Nanobody design against a Bacillaceae WYL domain protein

The target is a WYL domain-containing protein from Bacillaceae, and the sequence used may be a single domain of it.

Target sequence: MNKLLLQSINQQKRLYIIYLSNTNQITKRMIRVIRINEDRVLAYCYFKQKFRIFKLENILAVEPVREHFGA

The binder is a nanobody (VHH) of 125 residues, numbered sequentially along its chain rather than by an antibody scheme.

Starting design: DVQLVESGGGSVQAGGSLRLSCAASGKTFSIIVMGWFRQAPGKEREGVAAGFTSTGITYYADSVKGRFTVSLDNAENTVYLQMNSLKPEDTALYYCAALTEKGFLTSEEDAYDYWGQGTQVTVSS

The predicted pose of the binder on its target:
């Protein structure tokens, strides 16, 4: 998990995450990670179109977004 | 803390352009993100554009891509929003917002801990 988050920062790549919200709902979100500390992630959330803060303990799964070549 | 002052709002006809500015003052050394939001009457406030200060990477709402450009001046702690090809649906109160290091350490879900008072943009048909 942390390797993909760090790769998102270092390589500016998008990720899908499965996230447990503060209302206990499981959600899928597309993000680009900006910063990580010991318990939190700052990322741009494409679904909400703003920067958001995610708790690391609530990130249930992480996978890369497949990039396609195009104009 | 941090104080944000917007300027550049006004009235313009559809197809026109405006440039908004937001100057940050106070303890600005801790700002991580600066960006723009807008709120039209009867609607929820929505993100428009934002930039990450350390890299200058910018992000845009789908509704404004290709028409609006955000830029950051880290030396002056100022963010700009160039709005081209304006439409009546762009009419809103535009807010500047910032996230600081302290905000990142303490916030739950919302990433912005300082907000300006807003500047009105009105686009007539």
């Amino acid at each position: 998990m942390n390797k993909l988050l760090l790769q998102s920062i270092n390589q500016q790549k998008r990720l899908y995450i499965i996230y447990l919200s503060n209302t206990n709902q499981i959600t899928k979100r597309m993000i680009r990670v900006i910063r990580i500390n010991e318990d939190r992630v700052l990322a741009y959330c494409y679904f909400k179109q703003k920067f958001r803060i995610f708790k690391l303990e609530n990130i249930l799964a992480v996978e890369p977004v497949r990039e396609h070549f195009g104009a | 803390d941090v104080q944000l002052v917007e300027s550049g709002g006004g009235s313009v006809q559809a197809g026109g352009s405006l440039r908004l500015s937001c100057a940050a003052s106070g303890k600005t050394f801790s700002i991580i993100v600066m960006g723009w939001f807008r709120q039209a009457p009867g609607k929820e406030r929505e993100g428009v554009a934002a930039g990450f200060t350390s890299t200058g990477i910018t992000y845009y709402a789908d509704s404004v891509k290709g028409r609006f450009t955000v830029s950051l001046d880290n030396a002056e702690n100022t963010v700009y929003l160039q709005m081209n090809s304006l439409k009546p649906e762009d009419t809103a109160l535009y807010y500047c917002a910032a996230l600081t290091e302290k905000g990142f350490l303490t916030s739950e879900e919302d990433a912005y801990d300082y907000w300006g008072q807003g500047t009105q943009v009105t686009v007539s048909s």

The site lies mostly on the target's strands, where I34, L42, Y44, F51 and I53 offer nonpolar surface among the basic residues R32, R35, R40, K50 and R52. The starting nanobody reaches it with all three CDRs and some framework. Every structure and outcome here comes from computer prediction, and none has been measured in an assay.

1. I57→P changes a CDR2 residue that only grazes the target's Q12. The mutation is predicted to be helpful, and this variant becomes the current lead. The proline makes no consistent contact with the target, so the interface does not explain the gain, though a stiffer CDR2 backbone might.

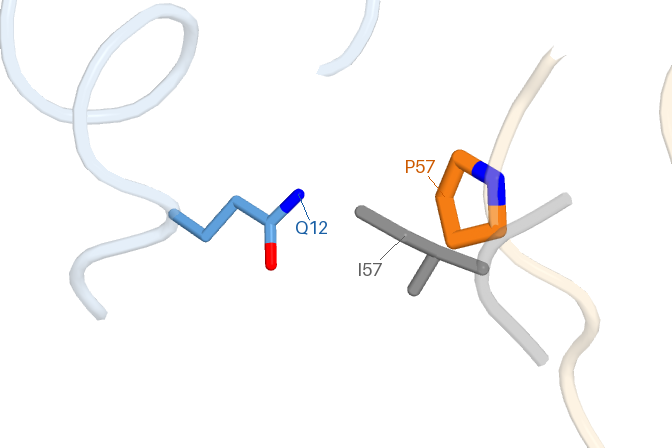
I57→P beside the target's Q12, with the old side chain gray, the new one orange and target residues blue, as in all the close-ups. Throughout, dashed lines are the polar contacts of just the one model drawn; some don't hold up in repeat predictions, and the text doesn't count them.

2. D110→F replaces a CDR3 aspartate that lightly brushes the target's I53 in the current lead. Predicted affinity decreases sharply, and the mutation is dropped. The variant cannot be placed reliably on the target, so its contacts are unknown. An acid may suit the nearby K50 and R52 of the target better than a bulky ring does.

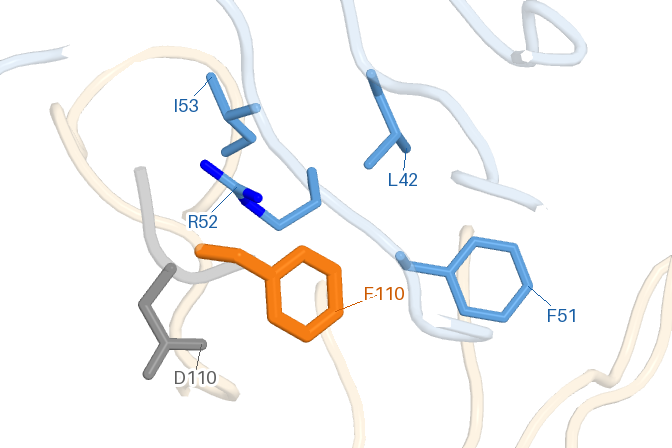
D110→F with the target's L42, F51, R52 and I53.

3. Y59→R, F104→W and S107→G are made together. In CDR2, Y59 rests against the target's I34, Y44 and F51. In CDR3, F104 sits among the target's R35, N37, R40, V41, L42 and I53, while S107 has a backbone hydrogen bond to its R40. The set is predicted to weaken binding and is not kept. No dependable pose emerges. A positive charge near a basic surface, a larger ring and a looser backbone are all possible causes.

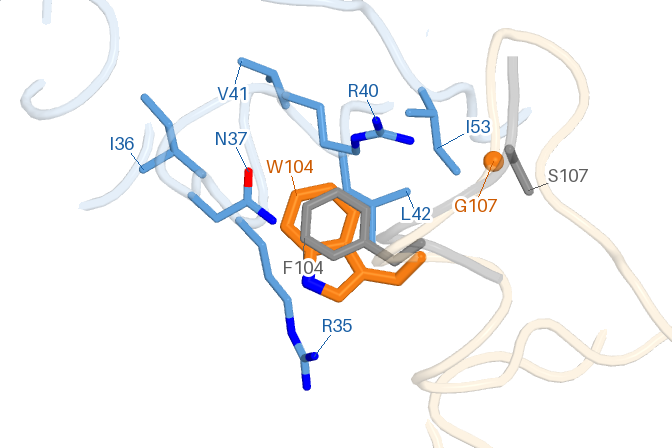
F104→W and S107→G with the target's R35, I36, N37, R40, V41, L42 and I53.

4. A111→P alters a CDR3 alanine lying against the target's F51 and R52. It is predicted to boost binding and joins the current lead. Proline keeps those contacts and also reaches the target's L42 and I53. The binder's F52 and L99 now meet the target's F51, although F104 loses touch with I53. The proline ring probably fills this nonpolar patch more fully while steadying the loop.

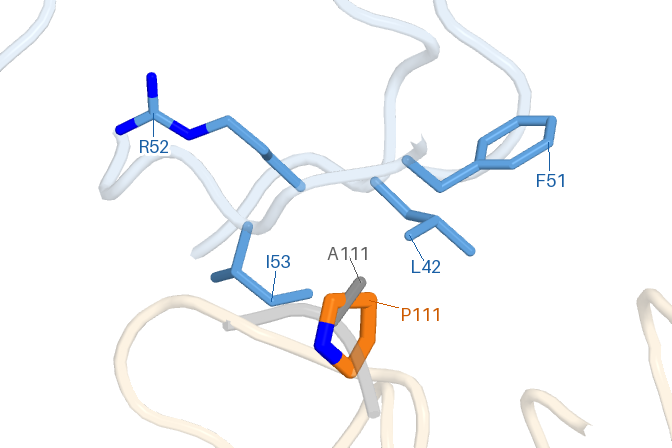
A111→P with the target's L42, F51, R52 and I53.

5. D113→W puts a large aromatic side chain at a CDR3 position with no lasting target contact. The change is computed to be unfavorable, so the current lead stands. Tryptophan reaches the target's F51, and the binder's I32, P57 and F104 pick up contacts. However, binder F52 leaves target F51, F37 leaves target K50, and D62 loses its backbone hydrogen bond to target Q49. In this setting, the rearrangement seems to cost more than the new contacts return.

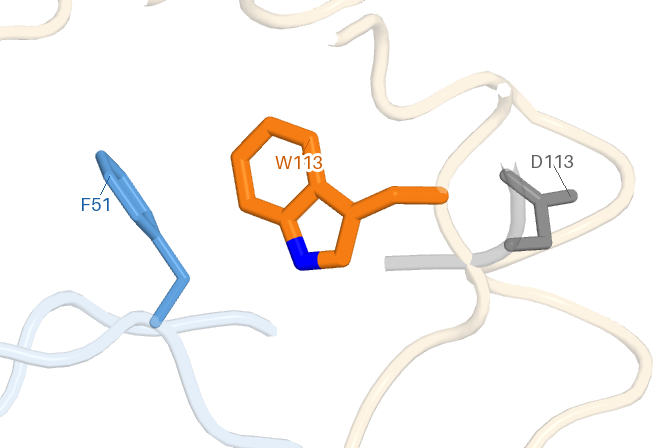
D113→W with the target's F51.

6. F52→D, P57→I and D113→W are combined. In CDR2, F52 leans on the target's I34 and F51, and P57 skims its R32. D113 stays clear of the target. Predicted affinity increases, and all three mutations enter the current lead, restoring the original residue at 57.

D52 only brushes the target's I34, while I57 lies against its Q12 and R32 and W113 against its F51. Since W113 alone is predicted to be harmful, its effect appears to depend on context. Perhaps it fits better once binder F52 no longer competes for target F51, but no single mutation can be credited.

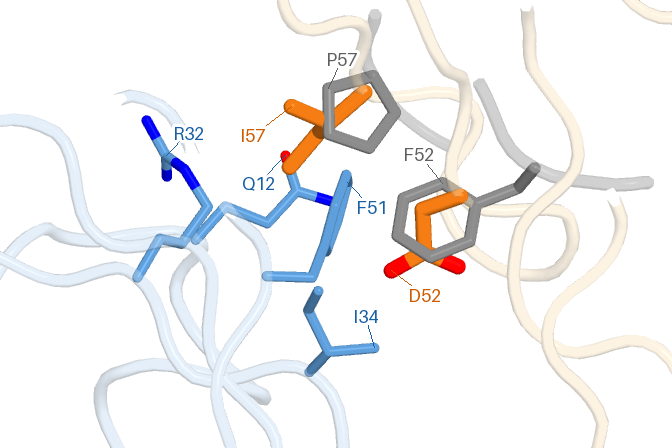
F52→D and P57→I with the target's Q12, R32, I34 and F51.

7. D52→I and S107→Y replace a CDR2 residue in faint contact with the target's I34 and a CDR3 residue with a backbone hydrogen bond to its R40. The pair is predicted to diminish binding and is set aside. I52 settles against the target's I34 and F51, but Y107 only grazes its R40 and I53. The hydrogen bond at 107 disappears, as does the salt bridge from binder E109 to target R52. These polar losses may outweigh the added packing, though either mutation could be responsible.

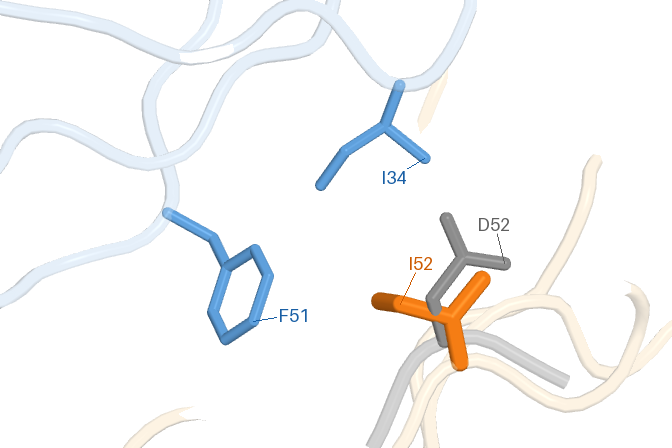
D52→I with the target's I34 and F51.

8. F104→T swaps the CDR3 ring nestled among the target's R35, I36, N37, R40, V41, L42 and I53 for a small polar side chain. It is predicted to be very harmful and is discarded. Of those neighbors, threonine reaches only I53. Binder E101 also loses its salt bridge to target R35, and new polar contacts elsewhere do not compensate. This pocket most likely needs a large nonpolar side chain to fill it.

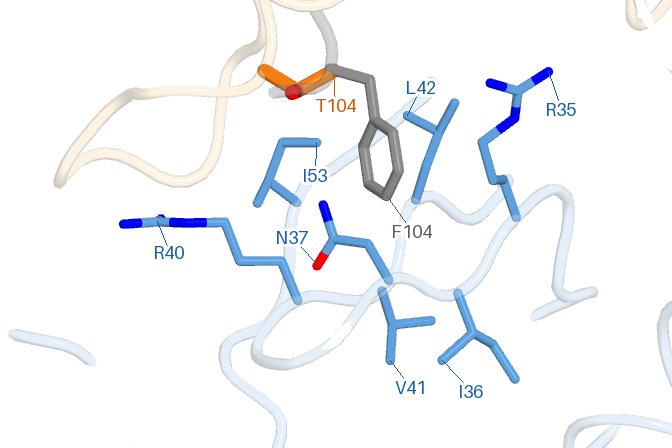
F104→T with the target's R35, I36, N37, R40, V41, L42 and I53.

9. Y59→F removes the hydroxyl from a CDR2 tyrosine that contacts the target's R32, Y44, Y46 and F51. Predicted affinity decreases, and the tyrosine stays. The modelled pose shifts, putting F59 against the target's R32, V33 and I34. The binder's framework gains contacts, while its I32, V33 and I57 each lose one. The hydroxyl may help seat the ring, though it has no hydrogen bond to the target in the current lead to account for that.

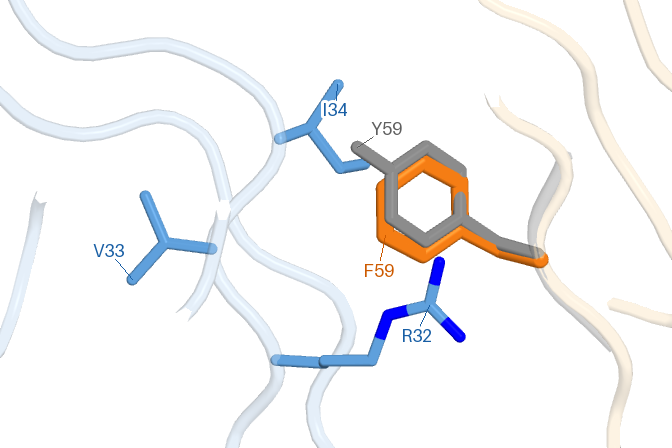
Y59→F, with the old binder laid onto the new pose, beside the target's R32, V33 and I34.

10. F104→Y and P111→V both change CDR3. F104 occupies the pocket running from the target's R35 to L42 and I53, and P111 rests on its F51 and I53. Together they are computed to be strongly unfavorable, and neither is kept. Y104 retains only the target's L42 and I53, while V111 touches its F51, R52 and I53. The bonds from binder S107 to target R40 and from binder D110 to target R52 are lost. The pocket may lack room for a hydroxyl, or the loop may need proline's rigidity.

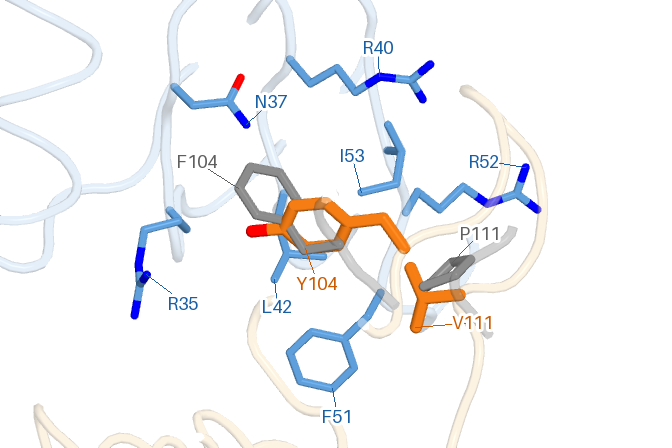
F104→Y and P111→V with the target's R35, N37, R40, L42, F51, R52 and I53.

11. E101→Y replaces a CDR3 glutamate that forms a salt bridge with the target's R35. The mutation is predicted to be harmless, with no real gain, and the current lead is unchanged. Tyrosine lies along the same arginine and hydrogen bonds to it, while binder D52 takes over the salt bridge. The target's R35 apparently can be satisfied in more than one way.

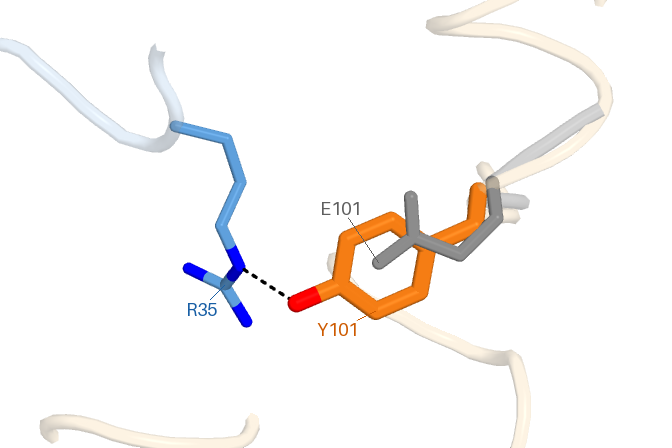
E101→Y with the target's R35.

12. V33→Q, L99→Y and P111→G change three nonpolar binder residues. V33 in CDR1 touches the target's F51, L99 in CDR3 touches its L42, and P111 touches its F51 and I53. The combination is predicted to weaken binding greatly and is abandoned. The prediction yields no trustworthy arrangement of the complex. Added polarity, added bulk or a more flexible loop could each disturb this hydrophobic center.

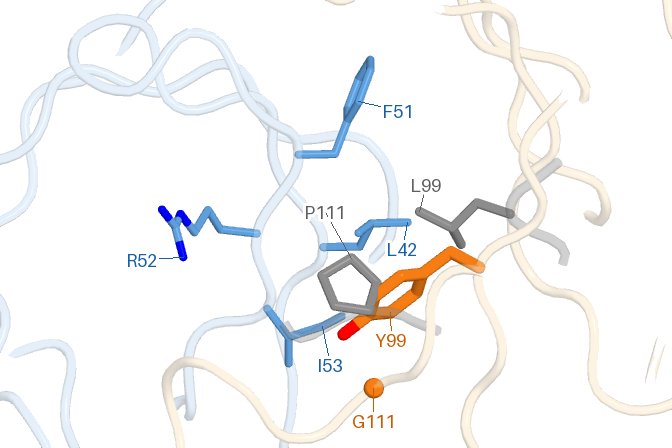
P111→G and L99→Y with the target's L42, F51, R52 and I53.

13. L105→E puts an acid at a CDR3 position with a backbone hydrogen bond to the target's R40. Predicted affinity is essentially unchanged, and the mutation is not carried forward. Glutamate keeps the bond but forms no salt bridge. A contact made through the binder's backbone plausibly depends little on the side chain.

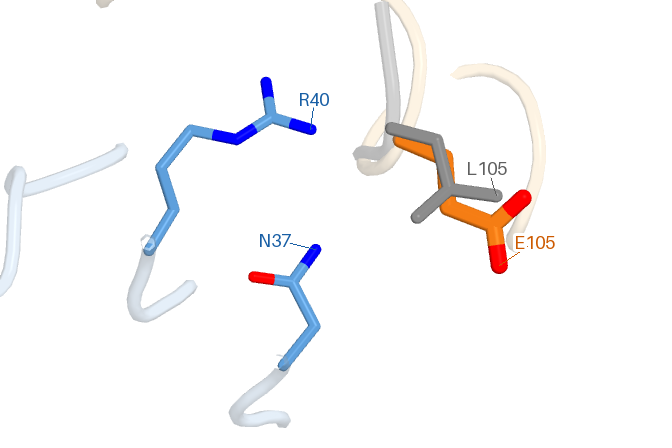
L105→E with the target's N37 and R40.

14. E109→A trims a CDR3 glutamate that lies against the target's R52, forms a salt bridge with it, and shares a backbone-to-backbone hydrogen bond with its I53. The change is computed to be neutral, and the current lead keeps E109. Alanine loses the salt bridge, but it preserves the pairing with I53 and has a backbone hydrogen bond to R52. The main chain therefore seems to matter more here than the charge.

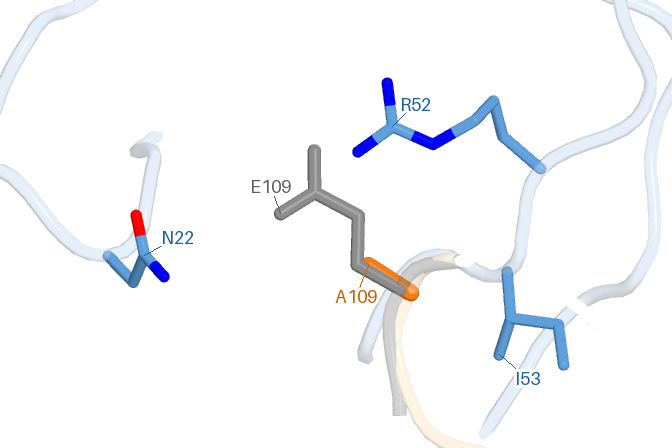
E109→A with the target's N22, R52 and I53.

15. F29→S and V33→L both fall in CDR1, where F29 has no regular target contact and V33 touches the target's F51. The pair is predicted to strengthen binding and becomes part of the current lead. S29 remains off the interface, while L33 spans the target's I34 and F51.

In the binder's framework, F37 meets target F51, E44 forms a salt bridge with target K50, and E46 touches target Q49. Binder I32, I57 and Y59 each give up a contact. Leucine's longer reach is a plausible cause of the gain, but it is not tested apart from S29.

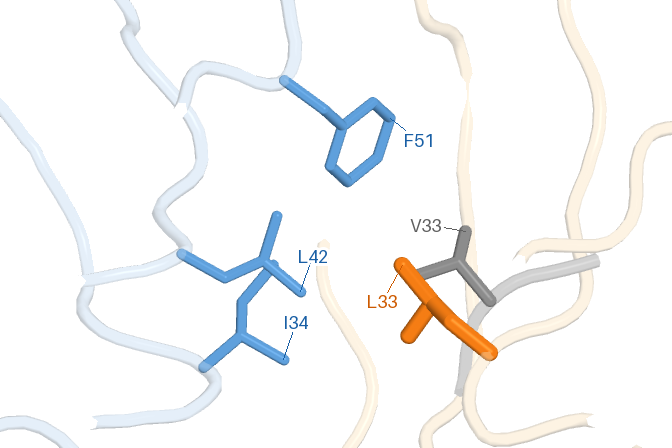
V33→L with the target's I34, L42 and F51.

16. W113→V shrinks the CDR3 side chain that lies against the target's F51. Predicted affinity decreases steeply, so the tryptophan is retained. The model no longer finds a convincing placement for the binder. Although tryptophan is predicted to be harmful in variant 5, the interface as now arranged appears to rely on its bulk.

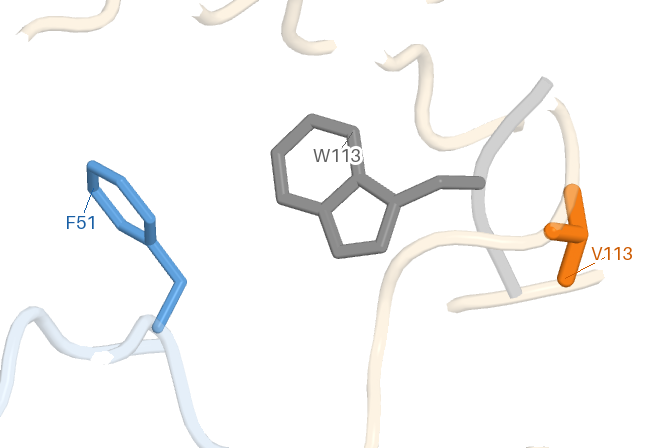
W113→V with the target's F51.

17. T100→S removes a methyl group from a CDR3 residue that does not consistently touch the target. It is predicted to be harmless but no improvement, and is not adopted. Serine also stays off the target, which fits the lack of effect.

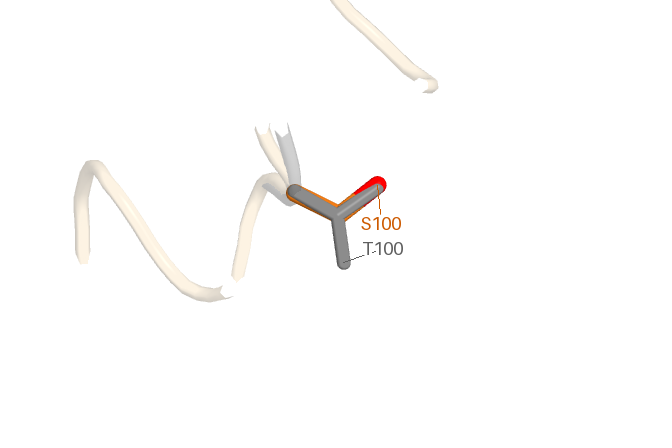
T100→S, with no target residue close enough to be drawn.

The best design overall is variant 15, which carries F29→S, V33→L, F52→D, A111→P and D113→W. It is predicted to bind far better than the starting design, and its interface is modelled with confidence.

Final design: DVQLVESGGGSVQAGGSLRLSCAASGKTSSIILMGWFRQAPGKEREGVAAGDTSTGITYYADSVKGRFTVSLDNAENTVYLQMNSLKPEDTALYYCAALTEKGFLTSEEDPYWYWGQGTQVTVSS

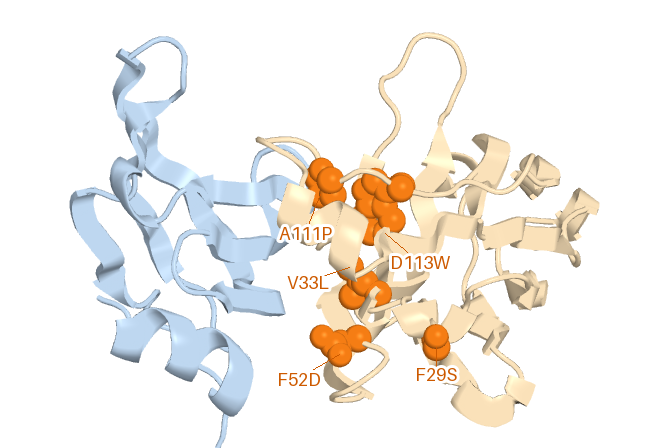
The whole final complex, with the target pale blue, the binder pale orange and side chains that differ from the start as orange spheres.

The predictions favor a binder that surrounds the target's F51 with nonpolar side chains, here L33, F37, A50, P111 and W113, and covers the adjacent L42 with L99. Proline is favored over alanine at 111. Tryptophan at 113 is favored only in context, first alongside D52 and I57. The pocket lined by the target's R35, R40, V41, L42 and I53 favors phenylalanine at binder position 104. Tyrosine is preferred at 59, where it finally lies against the target's R32 and I34 and hydrogen bonds to the backbone of its V33.

Around this core, the favored designs keep backbone hydrogen bonds from binder 105 and 107 to target R40, and from binder 109 to target I53. Acidic binder residues meet the basic rim, with D52 at R35, E44 at K50 and D62 at R14, although the salt bridges from E101 and E109 each appear dispensable. Binder positions 100, 101, 105 and 109 tolerate the substitutions tried.

The predictions argue against shrinking F104 or W113, removing the hydroxyl of Y59, or putting phenylalanine at 110. They also caution against other aromatics at 104 and against replacing S107 or P111, though those changes are seen only in combination with others.